Designing a minibinder for a GNAT family N-acetyltransferase

The target is a GNAT family N-acetyltransferase from Actinomycetes.

Target sequence: METQVNVPAEAARDNAAWCDLMCRAHGRPGTFTGRAWTNPVRTPPFYPDAVTLSPEATAADVLGRIDAGAGATVKDSFAVLDLPGFDVLFEAQWIHRAAPEPAGAPWEVVRDPATLAEWEQACFGGETTGLFPPALLTEATIVYGRSGGAVLTATGPAVGVSNVFGADLDATWADALATAAALFPGRPLVGYETDPEPALHHGFTPIGPLRVWLHP

Starting binder sequence: KLTEEQIRLLKFLFRFFMKLLRRNKKFRKALDELLDEDEEVAEEYEELKKMFKDFLKDPDKFSEDDYEEILSIFLDGKKKIRKRIEDNQ

Modelled complex:
Amino acid sequence: METQVNVPAEAARDNAAWCDLMCRAHGRPGTFTGRAWTNPVRTPPFYPDAVTLSPEATAADVLGRIDAGAGATVKDSFAVLDLPGFDVLFEAQWIHRAAPEPAGAPWEVVRDPATLAEWEQACFGGETTGLFPPALLTEATIVYGRSGGAVLTATGPAVGVSNVFGADLDATWADALATAAALFPGRPLVGYETDPEPALHHGFTPIGPLRVWLHP
Amino acid sequence: KLTEEQIRLLKFLFRFFMKLLRRNKKFRKALDELLDEDEEVAEEYEELKKMFKDFLKDPDKFSEDDYEEILSIFLDGKKKIRKRIEDNQ
């Protein structure tokens, strides 16, 4: 599949679906078009107001469909937009790897609100509370163990890996791969990282840039 | 004084910056190098930390001028760090 398909576009669509799930858990569903996912209501912290889905998306596909004032963020999945009045918040690389082999002891799926609150504290360093509401537990695969945790999303052929955290990133990525292999056997993985190097040591390759814009 | 959106944005920028420091070794290394090498950057960084600490305690004491100053320091600092990361490659 990955050899015949635009893998960065698949990664972007999976990420938009995850952003939409987060927004739905907060009661603020967004809207998909062919070129972008957008949300007209300000989205939760760390979650964009828009995600582009095509390298052909333009500012017009996005700005009229979001609350584009101060605080707006746009995930420019192909790093091709020019957004007047916005600054680049960060750049990252989409990453991909072939399906991991079964290994080791996978992390556990988070199934209760108390564990979800602990996961959030660990993932965000105590800087957020209630960002990940319990409603997520029925639709998201949130995984957690001794070496850290992540979110796994399976909205398309590849499994998205996001919100990866851990004190020892080598152990973290090894265990994230083991967890993905156990829960989604045979599926390649996608995600993005601002510093992809730890993931690259675990078989990922960079597959294209992305850029997040912020209106100050 | 500040709008709710401005307050939310400043809180987010603080959280985002802390996340980068925790998660991105290249970002942290570049910041440490700049702090060692450039007195002006070091002074601005200490000022920014103090402003965020004071802001989190009492957002109502912050003016539009304070908001613009925080944004300017943050965005300019981020550009310097990114350039250092690029130069280190």

Every structure and binding outcome here is computed rather than measured.

The first variant makes the substitution Phe16Met in the binder's first helix, where the ring rests on target Leu89 and Phe90. The prediction is reduced binding relative to the starting design, which remains the baseline. Methionine keeps the Leu89 contact but loses Phe90, suggesting that a broad ring covers this hydrophobic patch better.

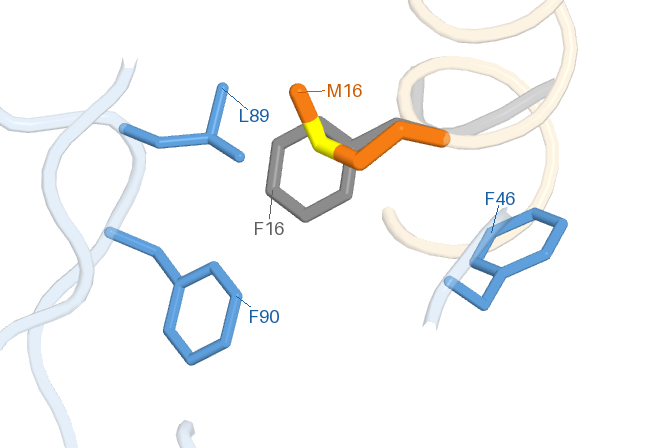
Phe16Met, with the old side chain in gray, the new one in orange, and target Phe46, Leu89 and Phe90 in blue. Only one of the repeated predictions is pictured each time, with dashes for its possible hydrogen bonds; some don't hold up in repeat predictions, and the text doesn't count them.

In Phe14Ile+Leu75Tyr+Lys78His, the original Phe14 grazes target Glu127, while in the fourth helix Leu75 touches target Asp87 and Lys78 hydrogen-bonds to the backbone of target Val88 and Leu89. All told, the variant is predicted to bind more weakly. Tyr75 adds contacts with target Leu214 and Pro216, but His78 loses the Val88 bond and Ile14 makes no lasting contact. No single substitution can be blamed.

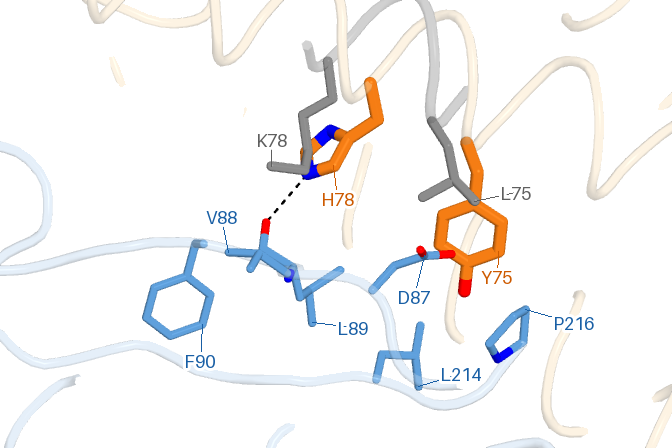
Leu75Tyr and Lys78His near target Asp87, Val88, Leu89, Leu214 and Pro216.

Glu5Leu+Phe14Tyr+Leu75Ala removes Glu5's salt bridge to target Arg42 and again alters the residues beside target Glu127 and Asp87. The computed change in binding is a large decrease. No reliable bound arrangement emerges, so the lost charge pair and shortened side chain at position 75 are only possible causes.

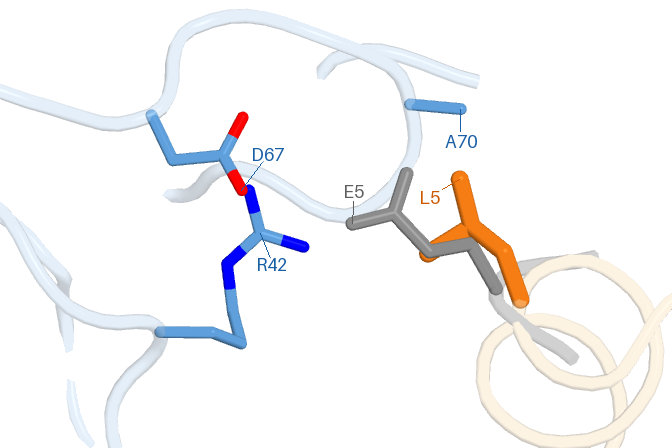
Glu5Leu with target Arg42, Asp67 and Ala70.

Glu5Tyr+Phe14Ser+Lys19Arg changes the same salt-bridging glutamate, the peripheral Phe14, and a lysine lying against target Phe46. The prediction is reduced binding. Tyr5 touches target Arg42 and hydrogen-bonds to Asp67, and Arg19 reaches target Cys123 and Phe124. However, binder Arg22 and Lys78 lose hydrogen bonds to the target backbone, which together with the missing salt bridge may outweigh the gains.

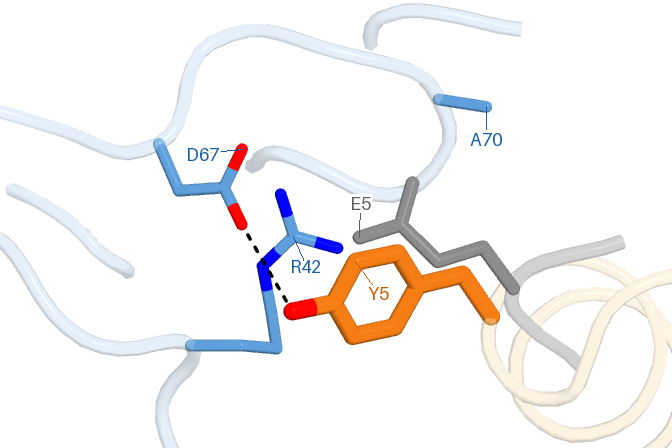
Glu5Tyr with target Arg42, Asp67 and Ala70.

Phe14Tyr+Arg15Phe+Lys19His alters residues facing target Phe46 and Glu127; Arg15 touches both and hydrogen-bonds to the Glu127 backbone. Overall, the variant is expected to bind about as well as the baseline. Phe15 preserves the packing without the hydrogen bond, while His19 adds contact with target Phe124, perhaps an even exchange. The starting design remains the baseline.

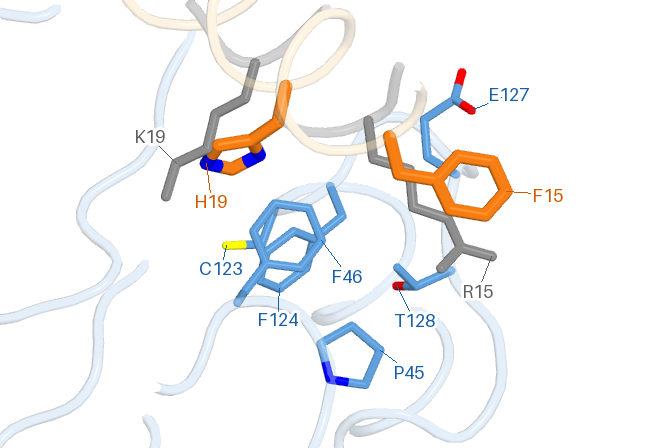
Arg15Phe and Lys19His near target Phe46, Phe124 and Glu127.

Lys78Thr shortens the side chain that bonds to the backbone of target Val88 and Leu89. The computed change in binding is an increase, and this variant becomes the baseline. Thr78 has no lasting target contact, but binder Arg82 now lies against Val88 and hydrogen-bonds to the Leu89 backbone. Removing the lysine plausibly gives the arginine access to this strand.

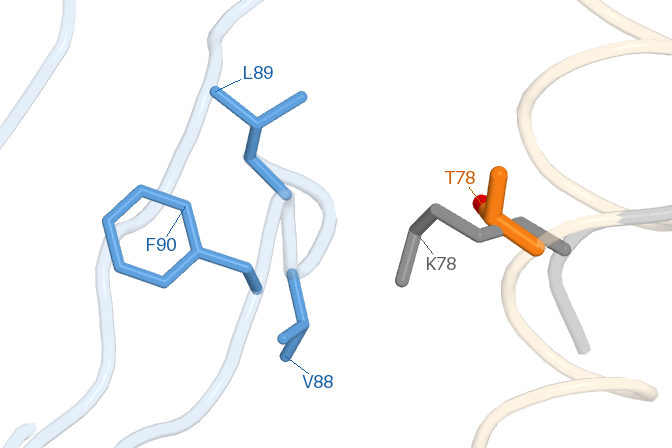
Lys78Thr beside target Val88, Leu89 and Phe90.

On this background, Arg22Glu reverses the charge of a residue that touches target Phe124 and Gly125 and hydrogen-bonds to the Phe124 backbone. The substitution is predicted to reduce binding. Glu22 loses steady contact with the target, probably because a short carboxylate side chain cannot donate hydrogen bonds to backbone carbonyls as arginine can.

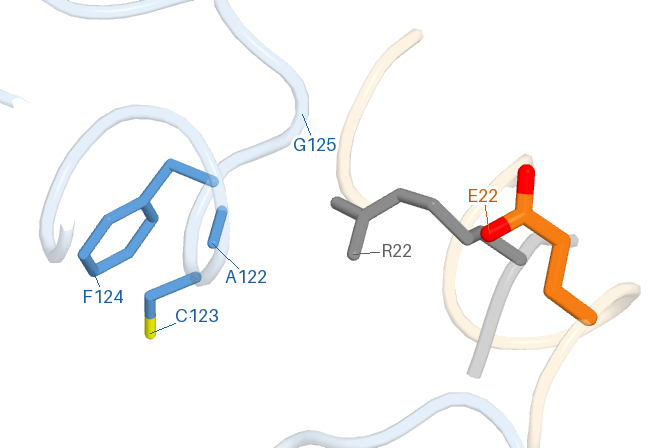
Arg22Glu with target Ala122, Cys123, Phe124 and Gly125.

Phe12Asn replaces a ring seated against target Pro45, Phe46 and Leu89 with a small amide. All told, the modelled variant binds much as before, and it is not carried forward. Asn12 touches only Pro45, so the ring appears less essential than its contacts suggest.

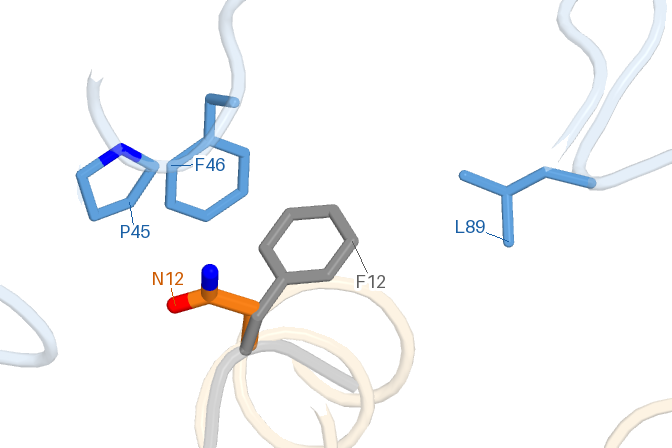
Phe12Asn with target Pro45, Phe46 and Leu89.

Arg82Met replaces the arginine that now engages target Val88 and Leu89. The predicted change in binding is a decrease. Methionine touches target Phe90 instead and makes no backbone hydrogen bond, supporting the inference that this strand favors a long hydrogen-bond donor.

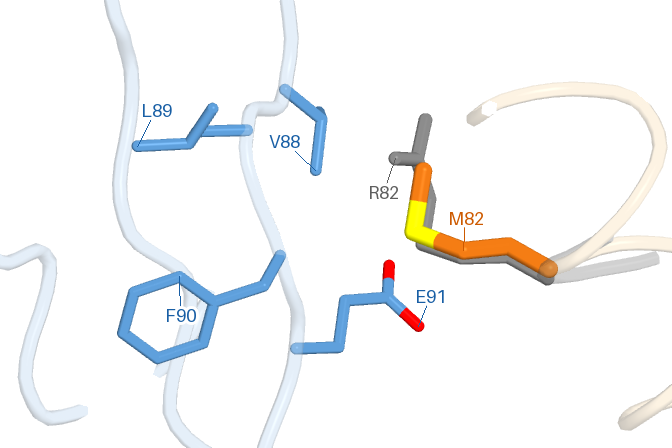
Arg82Met along target Val88, Leu89, Phe90 and Glu91.

Arg22Phe+Lys26Arg+Arg82Ile replaces the arginines bonded to the target backbone around Phe124 and Leu89, along with a second-helix lysine paired with target Asp195. The prediction is greatly reduced binding. The binder cannot be placed with confidence, so its new contacts are unknown, although losing both arginines would fit the results of replacing each alone.

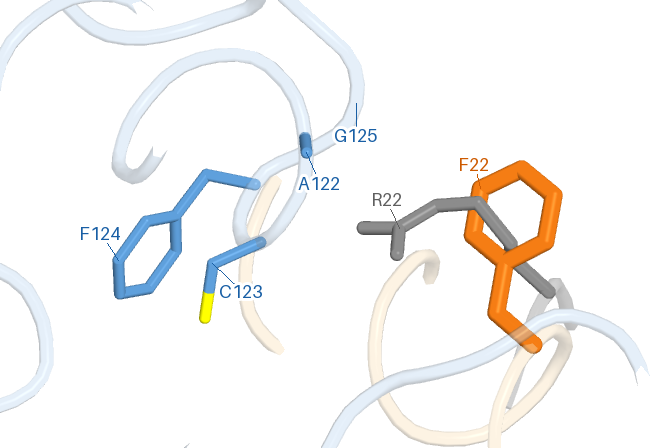
Arg22Phe with target Ala122, Cys123, Phe124 and Gly125.

Leu20Glu puts a charge where leucine only brushes target Thr194. On balance, the variant is predicted to bind about the same, and the baseline stands. Glu20 gains a hydrogen bond to Thr194, but binder Arg22 loses its bond to target Phe124 and some packing disappears elsewhere, so the effects may cancel.

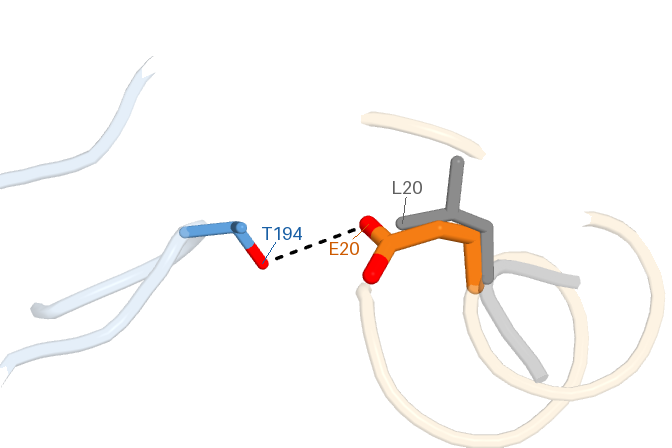
Leu20Glu beside target Thr194.

In Arg8Asp+Lys11Arg+Leu71Val, the original Arg8 skims target Arg42, Lys11 has no stable target partner, and Leu71 rests on target Pro216. The computed change in binding is an increase, and all three substitutions join Lys78Thr in the baseline. Val71 keeps the Pro216 contact, neither Asp8 nor Arg11 steadily touches the target, and binder Lys26 gains a salt bridge to target Glu197. Relief of repulsion from Arg42 is a plausible contribution, but no variant isolates it.

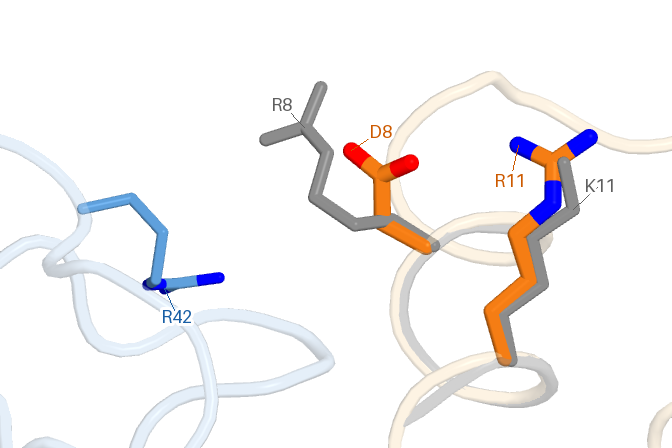
Arg8Asp and Lys11Arg with target Arg42.

Leu13Tyr+Phe14Met+Leu75Arg changes Leu13, which lightly touches target Leu89 and Leu214, the peripheral Phe14, and Leu75, which lies against target Asp87 and Pro216. The prediction is reduced binding. Tyr13 settles on Leu214 and Arg75 forms a salt bridge with Asp87, yet binder Arg82 loses its bond to the Leu89 backbone. The new charge pair may come at the expense of a more useful interaction.

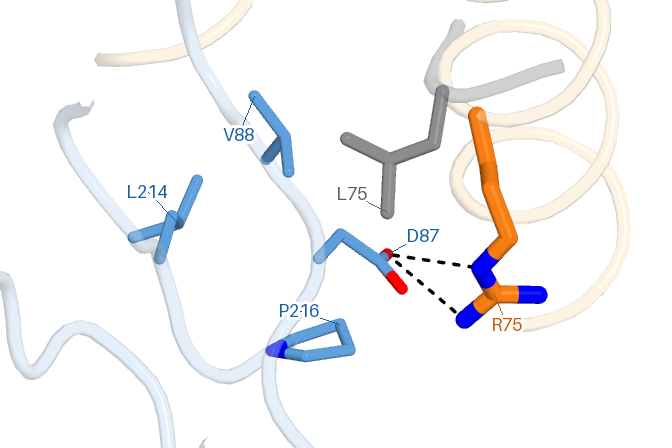
Leu75Arg near target Asp87, Val88, Leu214 and Pro216.

Phe12Val returns to the ring against target Pro45, Phe46 and Leu89. All told, the variant is predicted to bind far more weakly. Val12 loses Leu89, binder Leu9 loses target Gly71 and Pro216, and binder Arg15 shifts its backbone bond from target Glu127 to Cys123. Because asparagine is tolerated on the earlier baseline, ring loss alone is a poor explanation; valine's branched shape may disturb the helix or its seating.

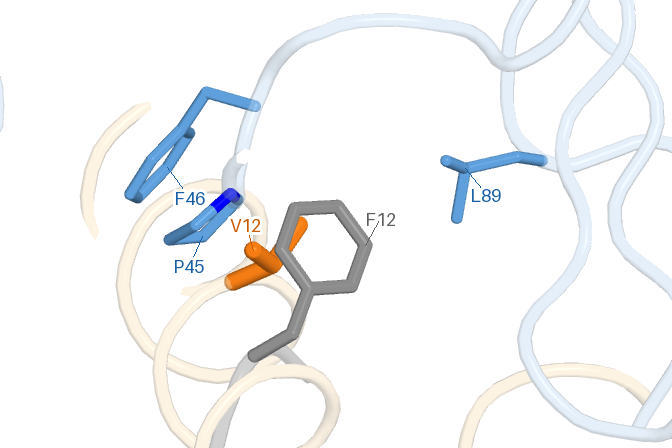
Phe12Val with target Pro45, Phe46 and Leu89.

Leu9Phe+Leu13Lys+Phe16Ile alters the first helix's hydrophobic face. Leu9 touches target Gly71, Leu214 and Pro216, Leu13 brushes target Leu89 and Leu214, and Phe16 meets target Phe46, Leu89 and Phe90. The computed change in binding is a large decrease. No dependable complex is obtained; crowding at position 9, a charge among hydrophobic groups at 13 and ring loss at 16 could each contribute.

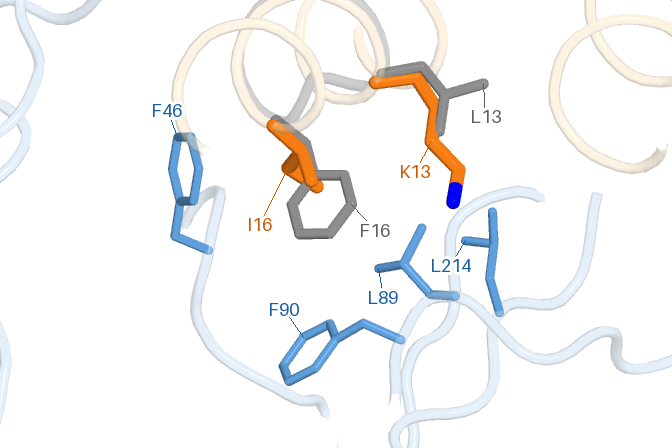
Phe16Ile and Leu13Lys, laid onto the baseline's pose, with target Phe46, Leu89, Phe90 and Leu214.

The best design is therefore Arg8Asp+Lys11Arg+Leu71Val+Lys78Thr, which has a confidently modelled interface and is predicted to bind far better than the starting design.

Final binder sequence: KLTEEQIDLLRFLFRFFMKLLRRNKKFRKALDELLDEDEEVAEEYEELKKMFKDFLKDPDKFSEDDYEEIVSIFLDGTKKIRKRIEDNQ

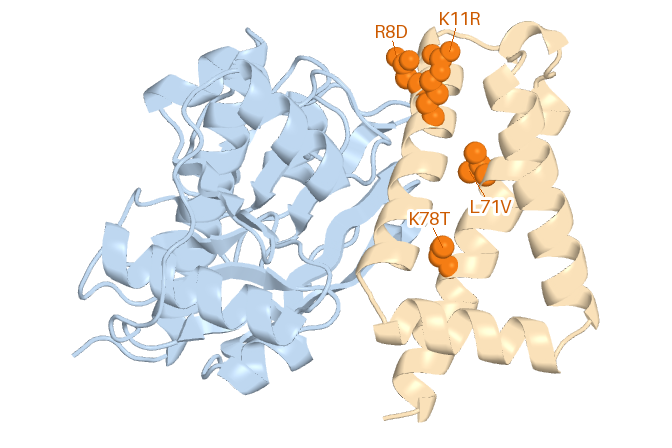
The final complex, with the target in pale blue, the binder in pale orange, and side chains that differ from the start as orange spheres.

The predictions favor a hydrophobic center flanked by long hydrogen-bond donors. In the center, binder Leu9 meets target Leu214 and Pro216, and an aromatic ring at position 16 covers target Phe46, Leu89 and Phe90. Aliphatic residues at binder positions 71 and 75 adjoin target Pro216. On one flank, binder Arg22 and Arg23 bond to the target backbone from Ala122 to Phe124, while Asn24 bonds to target Thr194 and Lys26 pairs with target Asp195 and Glu197. On the other, binder Arg82 bonds to the backbone of target Leu89, apparently helped by a short side chain at position 78.

The predictions argue against replacing binder Phe16, Arg22 or Arg82, against valine at position 12 and, more tentatively, against a positive charge at position 8 near target Arg42. They favor preserving the hydrogen bonds to the target backbone over adding contacts that displace them.